An arginine projecting from a helix marked the site where a nanobody was modelled against its target, an inner membrane protein from Gammaproteobacteria. All structures and binding effects described here were inferred by computation, and none was observed in an experiment.

Target sequence: MKLKNYVGDLNGGSLLIAETRIIASVQLEKLSEEQWKQRIVKDNILQKKSAQTSLRFANVIRKRLKAMGDIYTQALLDVSDRAYVQLLLAGFIVQSPIIADFMREWLAEAKRTYKPAISAHAWGDFIQDRSRVFPVLADYSEATQKKMGSNVIKALVDAGYLNSSRQRQLQVVYLLPEVIATLRQINKQELIAVMECTQ

Starting nanobody: QVQLVESGGGLVQAGGSLRLSCAASGSLYGIVAVGWYRQAPGKERELVAAIFRYSSRTYYADSVKGRFTISRDNAKNTVYLQMNSLKPEDTAVYYCAAGGSRRSLNYWGQGTQVTVSS

Here is the predicted structure of the unmutated complex.
């Protein structure tokens, strides 16, 4: 697996909860590139302060939705808010597989060893440990590593794995039946053990 | 945040038609779906129809397919429910609701009564 694909995009945003359903509804319209840009830029459907910001978020989400497919995209518009956030985390992990290793090696390990929380340095320690296998991870600036960590921690808080970004107390997450069903339909059932922190 | 106002309810004979309107005001950010629920006395609310704000996709409950049509006018921030071939069992309070999906309609109007006489 190439490092680029392993890291994916951790800086383009976290789960993008408000934005993803808007883009999902547009994605199912199968618009031309010109129509797409009209919706994102001129219509400003994401309601961002600049076209550059709108396009950045829209393009991150478009890539996640394309990688997961139309069944996933439709499910985002049909499920409960809780299931929606869980499916968003699944898409974020597929875009950035490094998140799955953080979850296995920091969250699941902490749960298995009965630790109440993960440390404020957990992402930094994980990246340092991972750089022994992928030395180029150490080439990210300190600011970039912090932004990557902030986006991952925010995703885990939003998805219910941590109580807050500050306290980082571990919480048990079970995937909702409609999330499990969707992951099986799209052949991503390997994510279930990762996301329930059993692997 | 968003405020929803229904209109168009009333009394109608079986086989008749009514058109409900739901006007939205305030902030619409994060609103992707708008739908109609109904609640008959002593029964649970049920989703009748929903439409997506940014697409042509719709949902209908099986009990109303072919008789009810949901539509929107985004320029007016208004959603319509055209109810044809009305039956006494369609009698209910109809609520407009909005949110992120058809199962996450978290903002509600006050409701409008529809009564279908036999």
């Amino acid at each position: 697996m190439k490092l680029k694909n392993y890291v994916g995009d951790l800086n383009g945003g976290s789960l993008l909860i408000a934005e993803t359903r808007i883009i999902a509804s547009v994605q199912l319209e199968k618009l031309s590139e010109e129509q797409w840009k009209q919706r994102i830029v001129k219509d400003n459907i994401l309601q961002k302060k600049s076209a550059q910001t709108s396009l950045r978020f829209a393009n991150v989400i478009r890539k996640r939705l394309k990688a997961m497919g139309d069944i996933y995209t439709q499910a985002l518009l049909d499920v409960s808010d809780r299931a929606y956030v869980q499916l968003l985390l699944a898409g974020f992990i597929v875009q950035s597989p490094i998140i799955a290793d953080f979850m296995r090696e920091w969250l699941a390990e902490a749960k298995r060893t009965y630790k109440p929380a993960i440390s404020a340095h957990a992402w930094g320690d994980f990246i340092q440990d991972r750089s022994r296998v992928f030395p180029v991870l150490a080439d990210y600036s300190e600011a970039t590593q912090k932004k990557m960590g902030s986006n991952v921690i925010k995703a885990l808080v939003d998805a219910g794995y941590l109580n807050s970004s500050r306290q980082r107390q571990l919480q048990v997450v079970y995937l909702l039946p409609e999330v499990i069903a969707t992951l099986r339909q799209i052949n991503k059932q390997e994510l279930i053990a990762v996301m329930e922190c059993t692997q | 945040q968003v405020q929803l106002v229904e209109s168009g309810g009333g009394l109608v004979q079986a086989g008749g038609s009514l058109r409900l309107s739901c006007a939205a005001s305030g902030s619409l950010y994060g609103i992707v779906a708008v739908g109609w629920y109904r609640q008959a006395p002593g029964k649970e609310r049920e989703l009748v129809a929903a439409i997506f704000r940014y697409s042509s996709r719709t949902y209908y409950a099986d009990s109303v397919k072919g008789r009810f049509t949901i539509s929107r006018d985004n320029a007016k921030n208004t959603v319509y429910l055209q109810m044809n071939s009305l039956k006494p069992e369609d009698t209910a309070v109809y609520y407009c609701a909005a949110g992120g999906s058809r199962r996450s309609l978290n903002y509600w109007g006050q409701g409008t009564q529809v009564t279908v006489s036999s």

Residues are numbered sequentially along each chain, without an antibody numbering scheme. That arginine, the target's R21, met the binder's V32, G100 and S101. Around it, the binder's CDR1 loop reached target A18 and Q47, CDR2 lay along the helix bearing I22 and E29, and CDR3 followed the target from L77 to D81.

Round 1 changed the binder's Y to I at position 29, in CDR1, and the mutation was expected to reduce affinity. The tyrosine had rested against target A18 and Q47, whereas isoleucine found no lasting partner, probably because it lacked the ring's reach and flat face. Binder S55 picked up contact with target S25, but the starting sequence remained the working design, the one on which the next mutation was made.

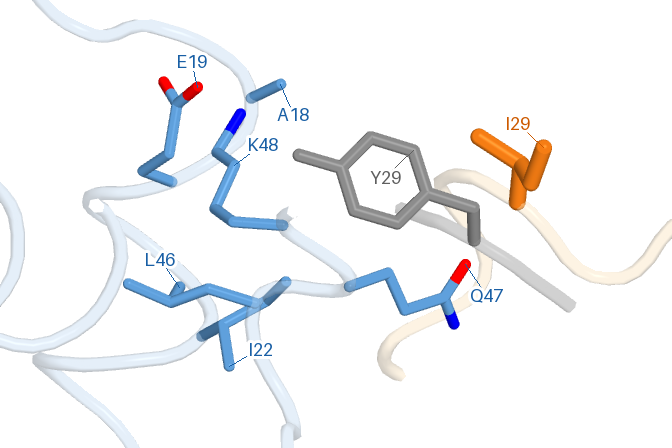
Y to I at position 29, with the old side chain in gray, the new in orange, and target residues including A18 and Q47 in blue. In every panel, a dashed line is a polar contact in that particular model; the text counts only contacts that most of the models share.

In round 2, F to W at position 52 of CDR2 was predicted to stabilize the complex. Both rings lay against target L77, and the larger indole may have covered this leucine more fully. In CDR3, binder R102 gained a backbone-to-backbone hydrogen bond with L77, while binder R103 lost one to the backbone of target D78. W52 entered the working design.

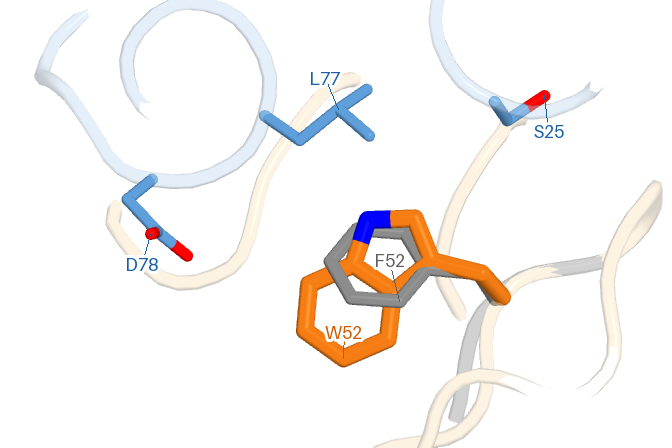
F to W at position 52, beside target S25, L77 and D78.

Round 3 tried S to A at position 104, in CDR3, and the modelled interface improved. Serine had hydrogen-bonded to target D81 and to the backbone at V79 and D81; alanine only grazed those residues and R21. Binder R103 recovered its bond to the target's D78 backbone but gave up a salt bridge with E178. These contacts did not readily explain the gain, although a hydroxyl's bonds sometimes fail to repay the cost of leaving water. A104 was carried forward.

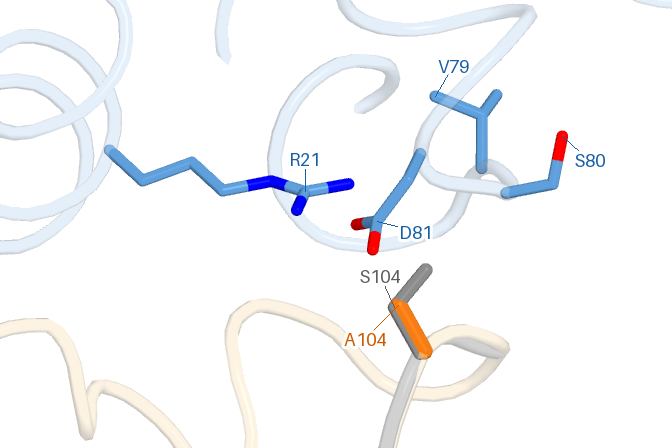
S to A at position 104, near target R21, V79, S80 and D81.

With S to R at position 56, round 4 scored below the working design. This CDR2 serine had engaged target E29 through both its backbone and its hydroxyl. Arginine kept only the backbone bond and formed no salt bridge, so a nearby opposite charge was apparently no substitute for a well-placed short donor. Binder A104 gained contact with target S80, but S56 stayed.

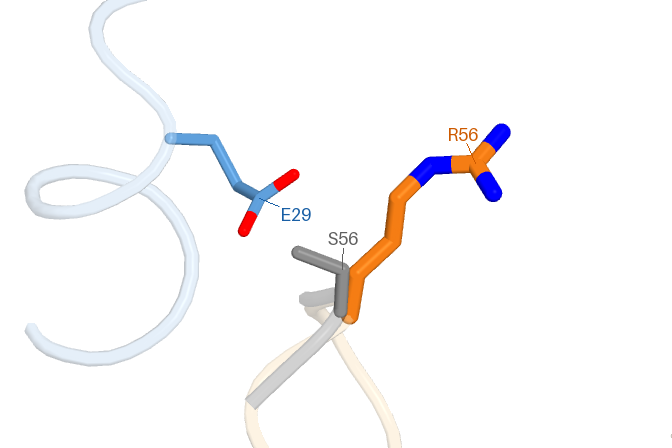
S to R at position 56, next to target E29.

Round 5 introduced S to R at position 55, also in CDR2, and was predicted to be severely damaging. The serine had sat against target E29. With arginine, the binder could not be placed reliably, so no new contacts could be read. A long side chain may simply have had no room so near the helix. The mutation was dropped.

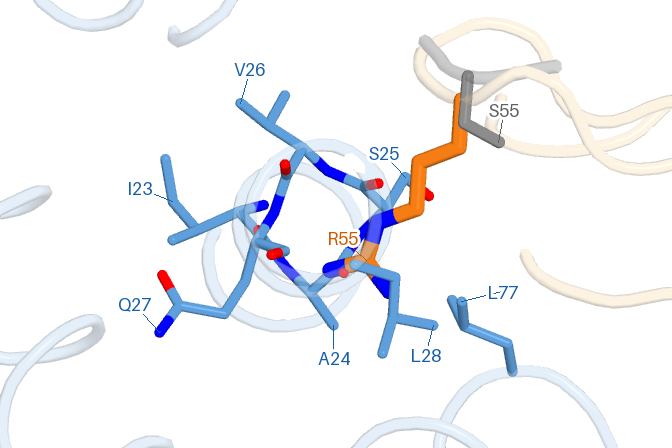
S to R at position 55, with the variant overlaid on the earlier pose near target S25, V26 and L28.

In round 6, W to V at position 52 made the modelled interface deteriorate sharply. Valine no longer reached target L77 and only brushed S25. Hydrogen bonds from binder S56, R102 and R103 to target E29, L77 and D78, respectively, also disappeared. New bonds from binder Y29 to target E19 and K48, and a salt bridge from R103 to target E178, did not compensate. With tryptophan ahead of phenylalanine and valine far behind tryptophan, a broad ring on L77 seemed to support the surrounding loops. W52 was retained.

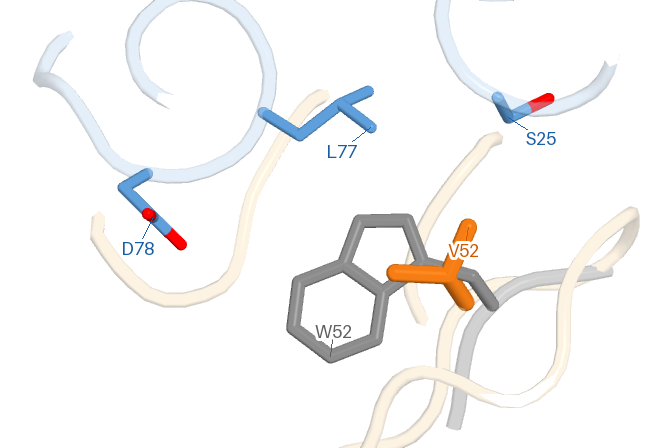
W to V at position 52, shown with target S25, L77 and D78.

Round 7 exchanged R for K at position 57 of CDR2, which was predicted to destabilize the complex. This arginine had initially contacted target L28 and Q74, but in the working design it formed a salt bridge with D78. Lysine lay against target L28 instead. It kept the charge, yet perhaps lacked the reach and forked hydrogen-bonding geometry of arginine. Although binder Y29 and Y54 added contacts with target I22 and V26, respectively, the mutation was not kept.

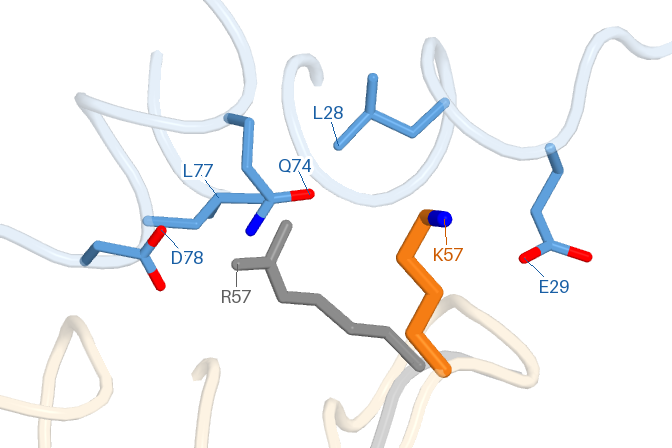
R to K at position 57, among target L28, Q74, L77 and D78.

The mutation in round 8, S to I at position 55, was expected to reduce affinity greatly. Isoleucine made only glancing contact with target S25 and E29. Its neighbour S56 lost its hydrogen bonds to E29, and binder R103 lost its backbone pairing with target D78. Since a charged and a hydrophobic replacement had both fared badly, size was the likelier problem, and serine remained.

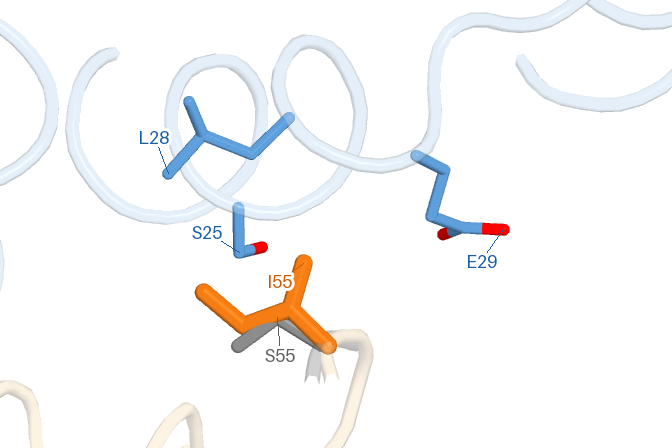
S to I at position 55, with the earlier binder overlaid on the new pose beside target S25, L28 and E29.

Round 9, Y to N at position 54 in CDR2, scored far below the working design. Tyrosine had covered target I22 and I45 while its backbone hydrogen-bonded to R39. The asparagine variant gave no trustworthy arrangement of the complex. A small polar amide was presumably a poor match for this isoleucine patch, and Y54 stayed.

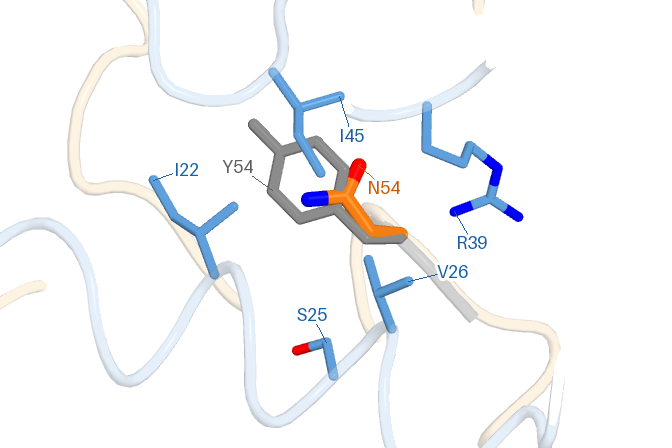
Y to N at position 54, with the variant superimposed on the earlier pose near target I22, R39 and I45.

For round 10, R to S at position 57 was predicted to destabilize the complex substantially. The salt bridge to target D78 vanished, and serine established nothing in its place. Lysine had also lost that bridge but could still lean on target L28, which may explain its milder penalty. The working design kept R57.

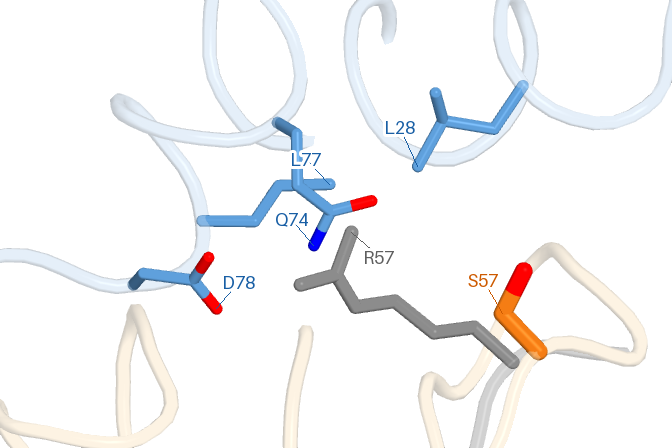
R to S at position 57, with target L28, Q74, L77 and D78.

Round 11 tested Y to L at position 54, and the modelled interface deteriorated markedly. In place of the ring's close fit on target I22 and I45, leucine only skimmed I22, S25, V26, E29 and R39. Binder S56 also lost its side-chain bond to E29. Taken with the asparagine result, this suggested that the patch called for the length and shape of tyrosine, and that hydrophobicity alone was insufficient. Leucine was discarded.

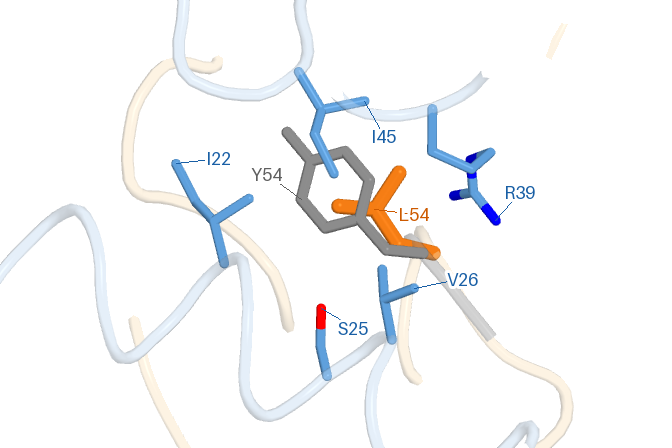
Y to L at position 54, facing target I22, S25, V26, R39 and I45.

In round 12, R to A at position 102 of CDR3 was predicted to be highly damaging. Arginine had formed a salt bridge with target D78 and paired its backbone with that of L77; alanine scarcely met L77. The neighbouring R103 also lost its bonds to the D78 backbone and its contact with target V79. Removing one side chain thus appeared to loosen a stretch of the loop, and R102 was kept.

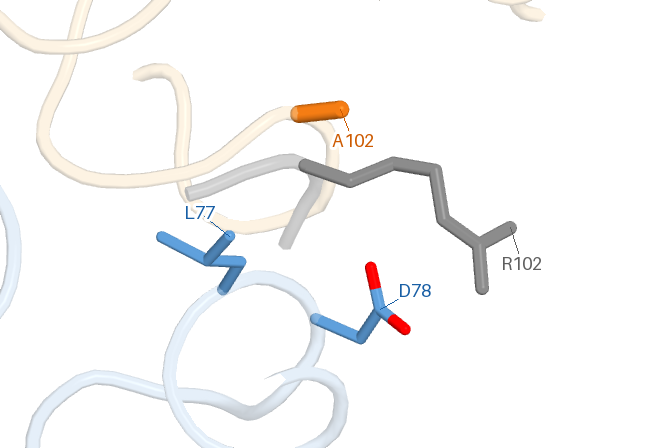
R to A at position 102, beside target L77 and D78.

Round 13 changed L to M at position 28 of the binder's CDR1 and scored below the working design. Neither side chain held any persistent contact with the target, and the only difference elsewhere was that binder A104 settled against target S80. The contacts left this result unexplained. Leucine stayed.

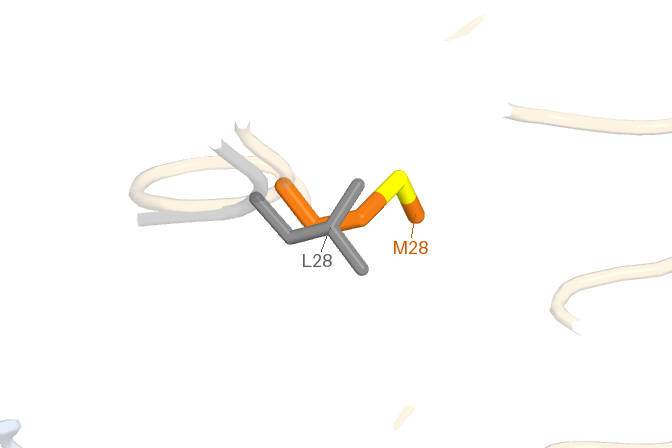
L to M at position 28 of the binder, with no target residue near enough to draw.

Round 14 brought S to W at position 101, in CDR3, a mutation expected to reduce affinity steeply. Serine had nestled against target L77 and D78, hydrogen-bonding to R21 and the V79 backbone. With tryptophan, no dependable binding orientation emerged, most plausibly because the indole could not fit so enclosed a space. The working design was unchanged.

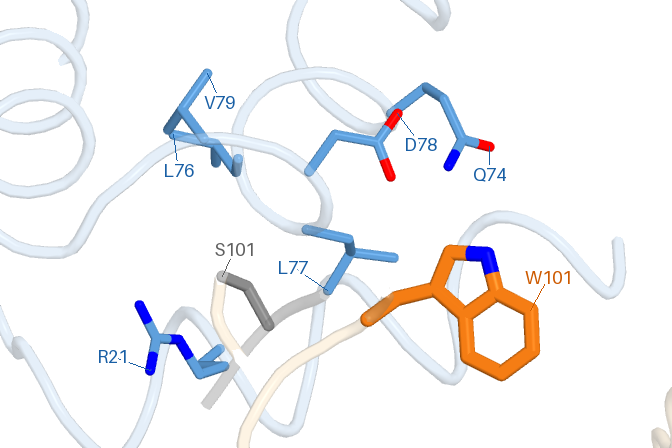
S to W at position 101, amid target R21, L77, D78 and V79.

In round 15, S to G at position 101 was expected to enhance affinity. Glycine gave up serine's hydrogen bonds and made only faint contact with target R21 and L77. Binder S55 and A104 came to rest on target S25 and S80, respectively, while binder V32 left target I22. Together with the tryptophan result, this suggested that space mattered more here than polar bonds, though glycine's backbone freedom may also have helped. G101 joined the working design.

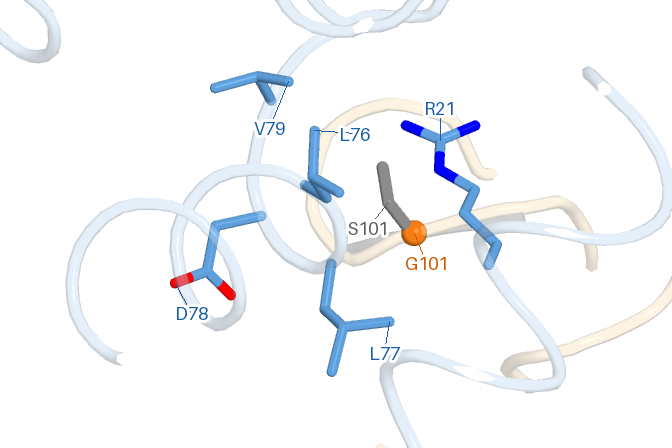
S to G at position 101, near target R21, L77, D78 and V79.

The R to K mutation at position 103, in round 16, was predicted to be tolerated, scoring about level with the working design. Like arginine, lysine at this CDR3 position paired its backbone with target D78 and lay across D78 and V79. It added a salt bridge with target E178 to no evident benefit, so the backbone and long aliphatic stem probably did most of the work. R103 remained.

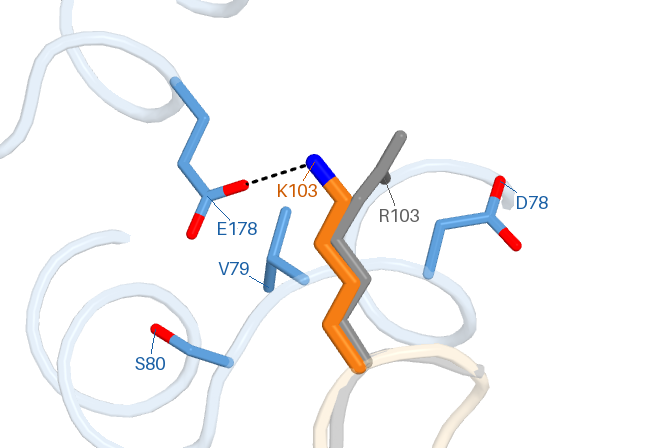
R to K at position 103, alongside target D78, V79, S80 and E178.

Round 17 made the mutation R to S at position 102, which was predicted to destabilize the complex strongly. Serine preserved the backbone pairing with target L77 and even hydrogen-bonded to D78, while binder V32 regained target I22. However, the salt bridge and close packing with D78 were gone. As with alanine, the loss of arginine's charge and length was the likely cause, and the mutation was rejected.

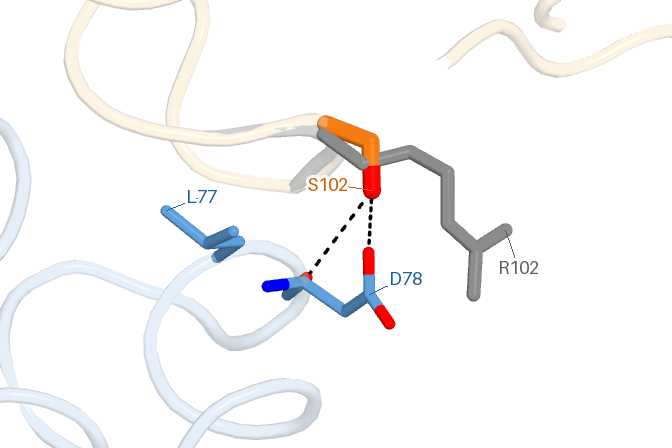
R to S at position 102, shown with target L77 and D78.

The best design was therefore the one from round 15, combining F to W at position 52, S to A at position 104 and S to G at position 101. It scored far above the starting nanobody, and its interface was predicted with confidence.

Final sequence: QVQLVESGGGLVQAGGSLRLSCAASGSLYGIVAVGWYRQAPGKERELVAAIWRYSSRTYYADSVKGRFTISRDNAKNTVYLQMNSLKPEDTAVYYCAAGGGRRALNYWGQGTQVTVSS

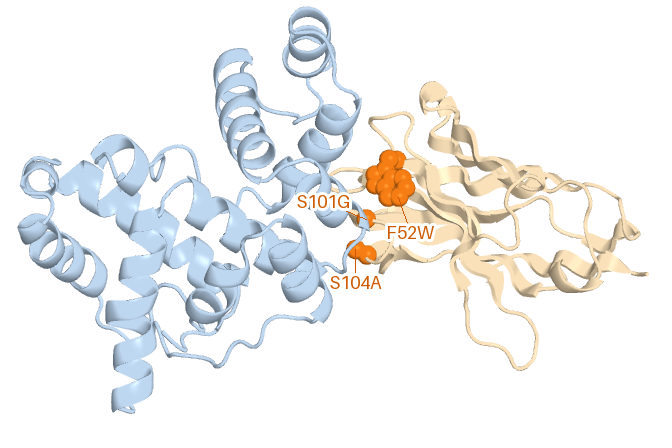
The whole final complex, with the target in pale blue, the binder in pale orange and the side chains that differ from the start as orange spheres.

Against this target, the predictions favored large aromatic rings on the hydrophobic patches: binder W52 on target L77, Y54 on I22 and I45, and, with a smaller penalty for replacement, Y29 on A18 and Q47. They also favored arginine at binder positions 57 and 102, both paired with target D78. Even lysine fell short at 57, whereas it served equally well at 103.

Where the binder's loops ran close to the target, the models preferred small residues: serine at 55 and 56 beside target E29, glycine at 101 near R21, and alanine at 104 against S80. They argued against adding bulk at 55, 56 or 101, replacing the aromatic rings with smaller side chains, or shortening the arginines that reached target D78.